# A minibinder against a Burkholderiales cupin

The target is a cupin type-2 domain-containing protein from Burkholderiales.

Target sequence: MAQAHARPGEVVRLAPYGERLAEHRTTAILKAEQLELVRIVLPAGRGLPEHRAPGEITVLCLEGRIAFDTPAGRQVMQAGDLIHLPRQEPHALLALENASALVTLCIARTA

Starting binder: MKTVKERLIELLRKHSGEVFSDDEMFNLIKENIKELDDFDIWLIIYHMKMAGAEQVGEKGYFRFTNKDVDDLMENNMPDYFDKYLQ

Computed backbone of the complex, before any changes:
């Protein structure tokens, strides 16, 4: 059953899942007119294969450690770290520890 | 008459288990469902990979299952295609 999206003006709590992270799954947090926010959940050793999005994204690491691969190379993110990518930029993620992150995707069309 | 969403579901289920690059998947969708623009199609592919599509072999190649199609349509993009009902 799909989790309800946050409403405009509603506070969303994104505390780390901690030891129970593997019991959670990637979920949409909200989908608005110009933005989509998704919390990704990656147990250690799991990742997202190389992909790209039609709009700009940011990825904010909420907990754990994530190897973040782009054409410029690998960078390791930990809680509080943020990366921004332009549209169509290839990237892949690998959880080095149980991790979750908040993805903000721009869905506003530019053309 | 089948909706864009229904035709997309049928197309993806027909190719479930097959291996695609991103460009191959893009072209498959674009050639078969003319209503979808490039932005739509890349967003579909983005969500398919977020739903659990698995990398296969070389970097940039993936496979998806009927479960991934169901997750896409029920959880990631449930109302997205409503804009094509008019």
């Amino acid at each position: 059953m799909a989790q309800a999206h946050a409403r405009p003006g509603e506070v969303v709590r994104l505390a780390p899942y901690g030891e129970r992270l593997a019991e959670h799954r990637t979920t949409a947090i909200l989908k608005a007119e110009q933005l989509e926010l998704v919390r990704i959940v990656l147990p250690a050793g799991r990742g997202l294969p190389e992909h790209r999005a039609p709009g700009e994204i940011t990825v904010l690491c909420l907990e754990g450690r994530i190897a973040f691969d782009t054409p410029a190379g690998r960078q390791v993110m930990q809680a509080g770290d943020l990366i921004h990518l332009p549209r169509q930029e290839p990237h892949a993620l690998l959880a080095l520890e149980n991790a979750s992150a908040l993805v903000t995707l721009c869905i506003a069309r530019t053309a | 008459m089948k909706t864009v969403k229904e035709r997309l579901i049928e197309l993806l289920r027909k190719h479930s288990g097959e291996v695609f690059s991103d460009d191959e998947m893009f072209n498959l969708i674009k050639e078969n469902i003319k209503e979808l623009d490039d932005f739509d199609i890349w967003l579909i592919i983005y969500h398919m990979k977020m739903a659990g599509a698995e990398q296969v072999g070389e970097k940039g190649y993936f496979r998806f299952t009927n479960k991934d199609v169901d997750d896409l349509m029920e959880n990631n993009m449930p109302d997205y295609f409503d804009k094509y009902l008019q």

All structures and effects described here come from computational prediction, not measurement.

## Helix 3 and the following loop

The first mutant changes F to D at position 39 and H to K at position 47, both in binder helix 3. F39 packs against target P54, I107 and R109, while H47 hydrogen-bonds to target E36. The pair is predicted to impair binding, so the starting design remains the parent, the best design so far. No reliable pose emerges, and neither mutation can be blamed individually.

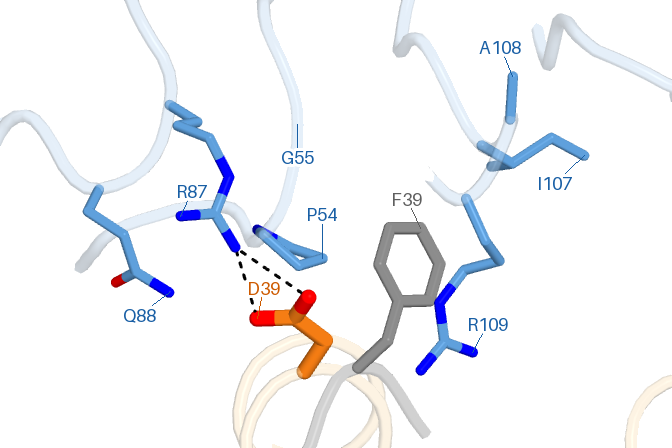
F to D at position 39 near target P54, I107 and R109, with the old side chain gray, the new one orange and target residues blue. These views use one predicted model apiece and draw its polar contacts as dashes; only those that persist from model to model count as bonds in the text.

The next mutant alters the same phenylalanine alone, F to Q at position 39. It scores below the parent and cannot be placed confidently on the target. A polar amide is probably a poor substitute for a ring against the nonpolar P54 and I107.

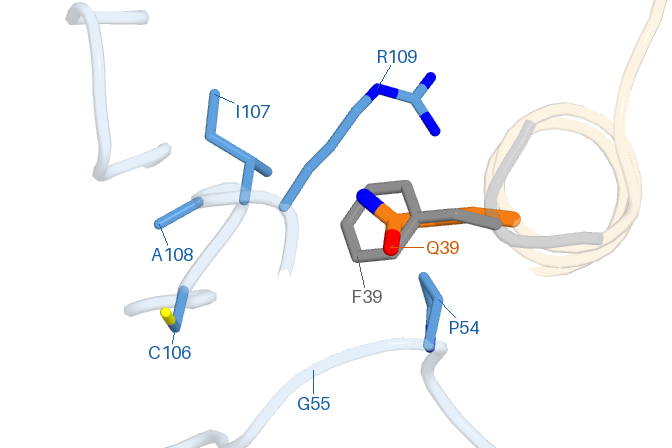
F to Q at position 39, with target P54, I107 and R109.

Three mutations come together: D to W at position 23, Q to I at position 55 and E to F at position 74. Only Q55, in a loop, reaches the target, grazing P49 and E50. The set is predicted to be neutral and is not kept. I55 packs on target P49, F74 brushes A2 and W23 makes no lasting contact, so these hydrophobic additions may be too peripheral to matter.

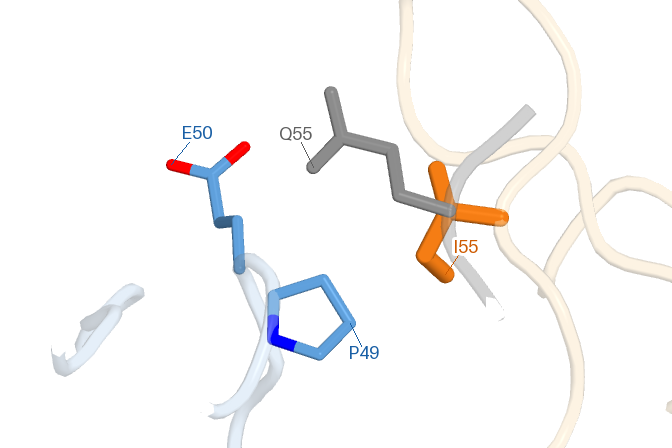
Q to I at position 55, with target P49 and E50.

W to Q at position 42 replaces a helix 3 indole lying against target R52, P54 and Q88. The mutation is predicted to be deleterious. The binding pose becomes uncertain, plausibly because glutamine cannot supply the same broad, flat packing surface.

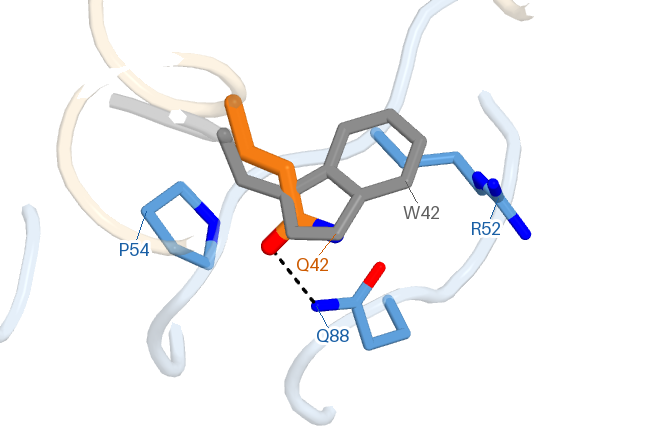
W to Q at position 42, with target R52, P54 and Q88.

L to D at position 43 puts a charge in place of a leucine that packs on target P54. It is predicted to improve binding, and this mutant becomes the parent. D43 still touches P54 but lies near the like-charged target E36, so its own contacts do not explain the gain. A wider shift may: binder N75 gains a backbone hydrogen bond with target A28, and binder P78 meets target H5, although some helix 3 packing is lost.

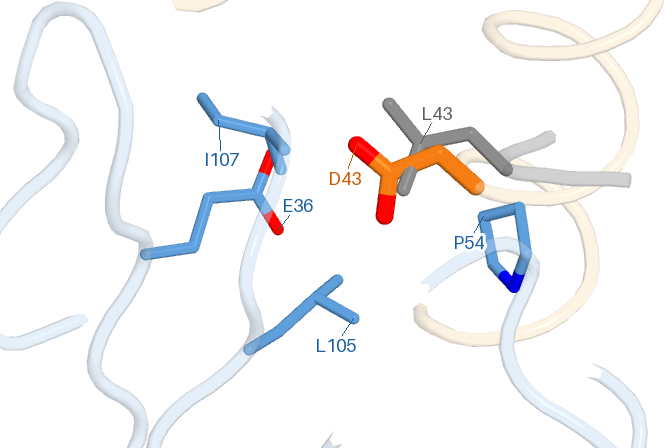
L to D at position 43, with target E36, P54, L105 and I107.

## Helix 3 and helix 4

The next mutant combines F to Y at position 39, D to E at position 40 and N to D at position 76. F39 rests on target P54, I107 and R109, D40 forms a salt bridge with R109, and N76 in helix 4 skims target T26 and A28. It scores far below the parent. Each mutation looks conservative, but without a dependable pose their effects cannot be separated.

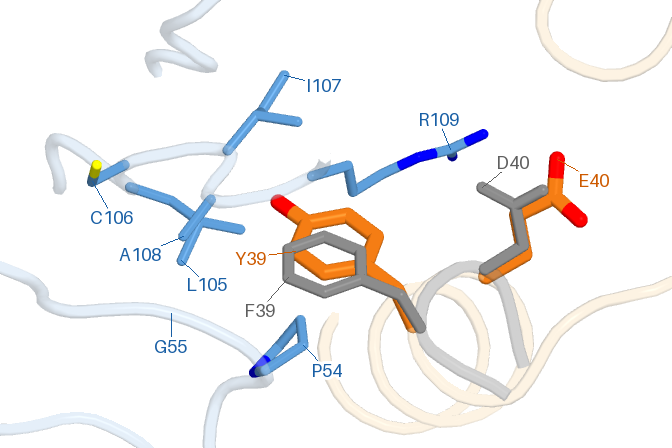
F to Y at position 39 and D to E at position 40, with target P54, I107 and R109.

K to P at position 34 accompanies N to Y at position 75. K34 is a loop residue with no stable target contact, whereas N75 packs on target T27 and pairs its backbone with A28. The combination is predicted to be beneficial, and both mutations are carried forward. Y75 keeps the backbone bond and packs against target M1, A2 and R25. That added surface is a plausible cause, though P34, still clear of the target, could contribute by stiffening its loop.

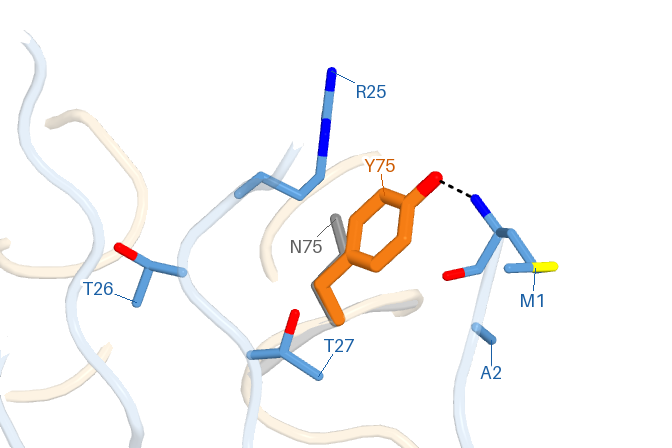
N to Y at position 75, with target M1, A2, R25, T26 and T27.

F to V at position 39 trades the ring on target P54, I107 and R109 for a small branched group. This is predicted to impair binding. V39 retains I107 and R109 but loses P54, and binder Y46 loses target R52. In this parent, valine seems too short to cover the patch.

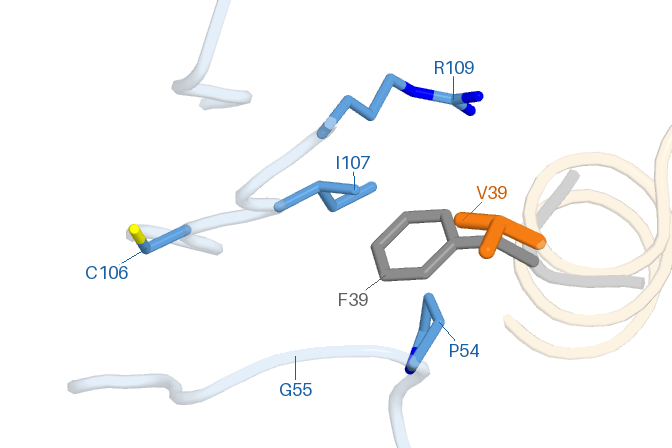
F to V at position 39, with target P54, I107 and R109.

The same mutation, F to V at position 39, is now paired with N to L at position 76, where the asparagine only grazes target T26 and A28. This mutant falls far below the parent in score. No credible pose is found, suggesting that leucine compounds the cost of valine.

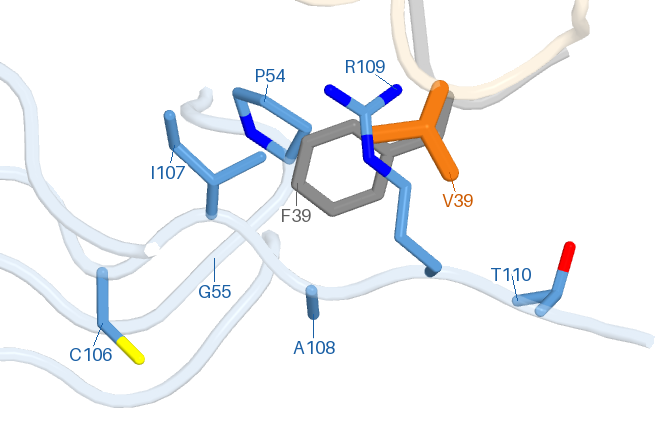
F to V at position 39 in the double mutant, with target P54, I107 and R109.

N to L at position 76 is then made alone. It is predicted to be deleterious. L76 leaves target T26 and A28 and merely brushes H5. Contacts shift elsewhere, with binder M50 exchanging target I40 for V103 and binder D43 losing P54. Leucine apparently finds little to pack against here.

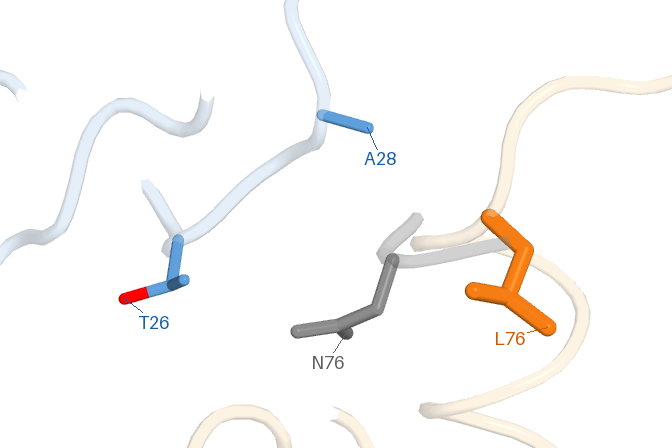
N to L at position 76, with target T26 and A28.

The next mutant carries Q to P at position 55, D to N at position 71 and Y to N at position 75. Q55 packs on target P49, D71 in helix 4 forms a salt bridge with R25, and Y75 covers M1, A2 and R25. It scores below the parent. P55 keeps its contact, but N71 hardly reaches R25 and N75 returns to T27. Losing both the charge pair and the aromatic packing is a likely, though unseparated, cause.

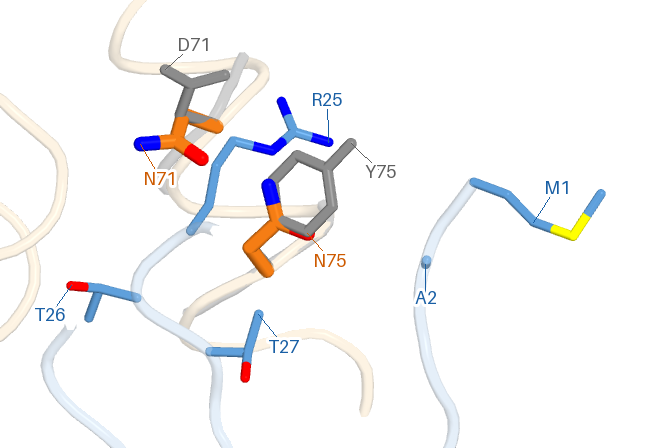
Y to N at position 75 and D to N at position 71, with target M1, A2, R25, T26 and T27.

F to D at position 39, Y to T at position 46 and Y to N at position 75 replace three aromatic residues. F39 and Y75 hold their patches around target I107 and R25, while Y46 lies against H51, R52, A53 and V103. The set is predicted to impair binding severely. The model settles on no pose, probably because so much packing surface disappears at once.

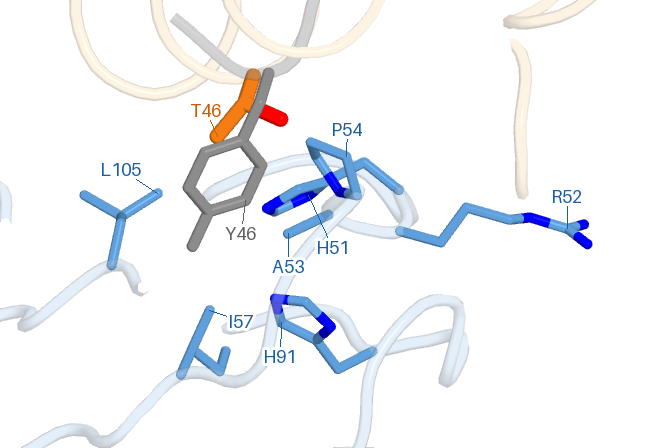
Y to T at position 46, with target H51, R52, A53 and P54.

## The loop after helix 4

P to Q at position 78 alters a loop proline that packs on target H5. The mutation is predicted to be deleterious. Q78 keeps that packing and adds hydrogen bonds to H5 and the backbone of target Q3, so the contacts do not account for the result. Proline's rigidity may be worth more than bonds that must compete with water.

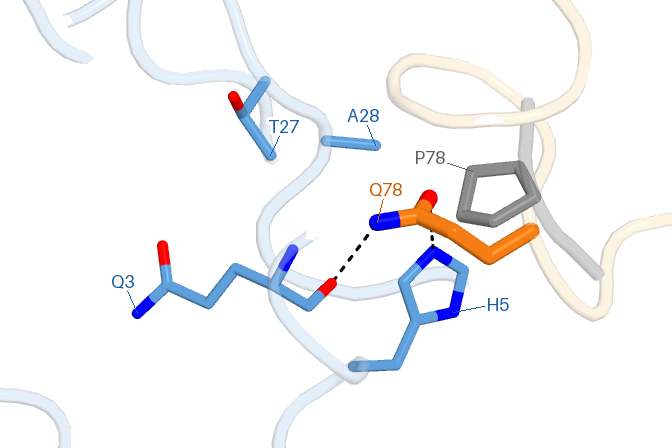
P to Q at position 78, with target Q3 and H5.

## Across helices 3 to 5

D to E at position 40, Y to W at position 46 and N to H at position 76 are made together. D40 pairs with target R109, Y46 packs on H51, R52, A53 and V103, and N76 lightly touches T26 and A28. The mutant scores above the parent and replaces it. E40 gives up the salt bridge, H76 packs on target T26, and W46 lies against V38, A53, P54, V103 and L105. The larger ring plausibly suits this hydrophobic strand surface, but no mutant isolates its contribution.

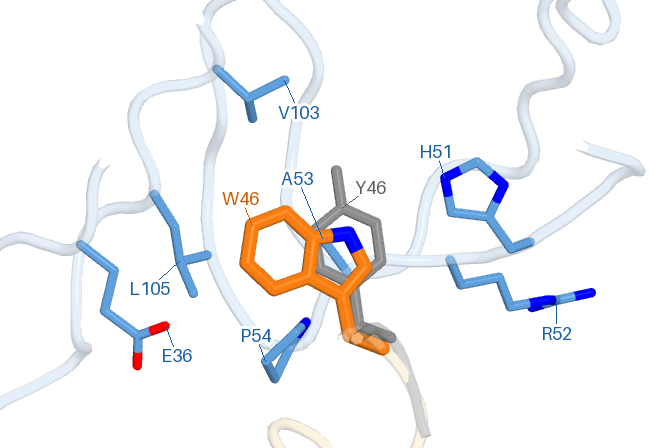
Y to W at position 46, with target H51, R52, A53, P54, V103 and L105.

H to K at position 47 is combined with H to L at position 76. H47 hydrogen-bonds to target E36, and H76 packs on T26. The pair is predicted to be strongly deleterious. K47 does form a salt bridge with E36, but L76 loses steady contact, binder W46 slips off target V38 and P54, and binder K59 loses its salt bridge with E50. The new charge pair seems unable to offset these losses.

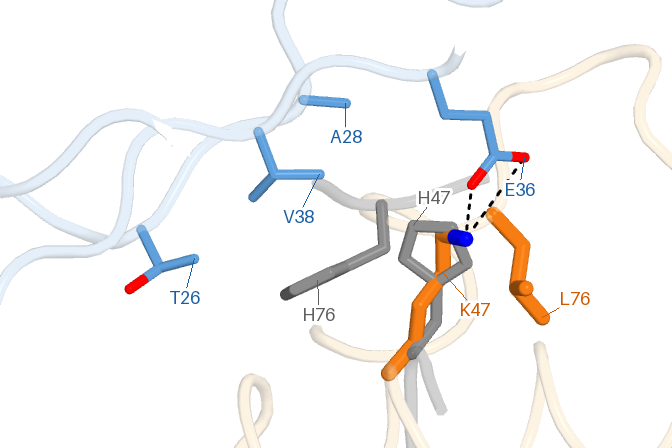
H to K at position 47 and H to L at position 76, with target T26, A28, E36 and V38.

F to V at position 39 now accompanies D to Y at position 71. In this parent F39 packs on target P54 and I107, and D71 forms its salt bridge with R25. The pair is predicted to improve binding and is carried forward. V39 touches only I107, while Y71 packs on target R25 and T26 and hydrogen-bonds to the T26 backbone. Since valine alone scores below an earlier parent, tyrosine may drive the gain, or W46, now covering P54, may make the smaller residue tolerable.

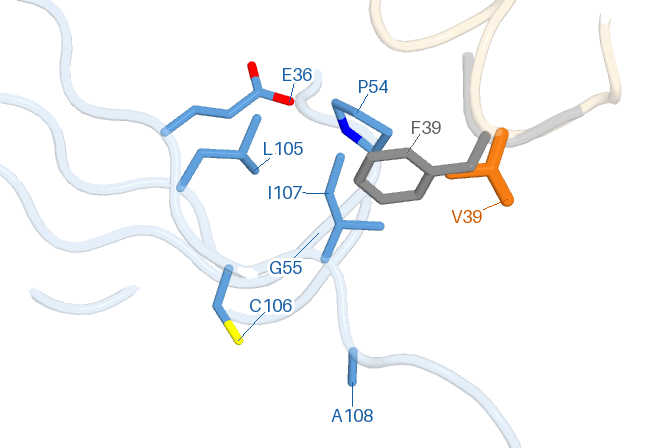
F to V at position 39, with target P54, L105 and I107.

E to A at position 74 is paired with Y to F at position 80. E74 skims target M1, A2 and Q3, and Y80 in helix 5 packs on K31. This mutant scores below the parent. A74 packs on target A2, F80 stays on K31, and binder D43 gains a salt bridge with K31, leaving the decline unexplained by the contacts.

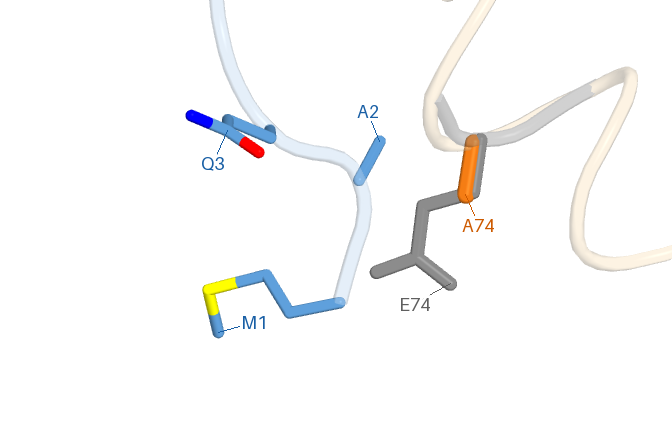
E to A at position 74, with target M1, A2 and Q3.

## What the target asks of a binder

The best design is the mutant that introduces V39 and Y71 together. It also inherits P34, E40, D43, W46, Y75 and H76, and scores far above the starting binder, with a confidently modelled interface.

Final binder: MKTVKERLIELLRKHSGEVFSDDEMFNLIKENIPELDDVEIWDIIWHMKMAGAEQVGEKGYFRFTNKDVDYLMEYHMPDYFDKYLQ

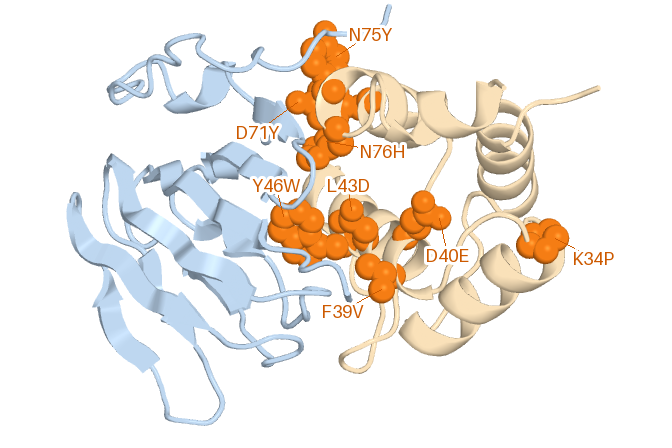
The final complex, with the target pale blue, the binder pale orange and side chains that differ from the start as orange spheres.

The predictions favor two main contact regions. In helix 3, a large aromatic at position 46 covers target V38, A53, P54, V103 and L105. Beside it, hydrophobic M50 packs on target I40, L48 and H51, and H47 hydrogen-bonds to E36. Position 39 suits a nonpolar side chain against target I107, with valine favored only in the later context. Aspartate is preferred to leucine at position 43, for unclear reasons.

In helix 4, the predictions favor rings: Y71, Y75 and H76 together engage target R25, T26 and T27, combining packing with hydrogen bonds involving the backbone, including the pairing of Y75 with A28. Beyond them, proline at position 78 sits against target H5. Most of these residues arrive in combinations, so their individual worth is uncertain.

The predictions argue against polar replacements for F39 or W42, leucine at position 76, and stripping several aromatics at once. An extra hydrogen bond or salt bridge is no assurance of better predicted binding, especially when it costs existing packing or loop rigidity.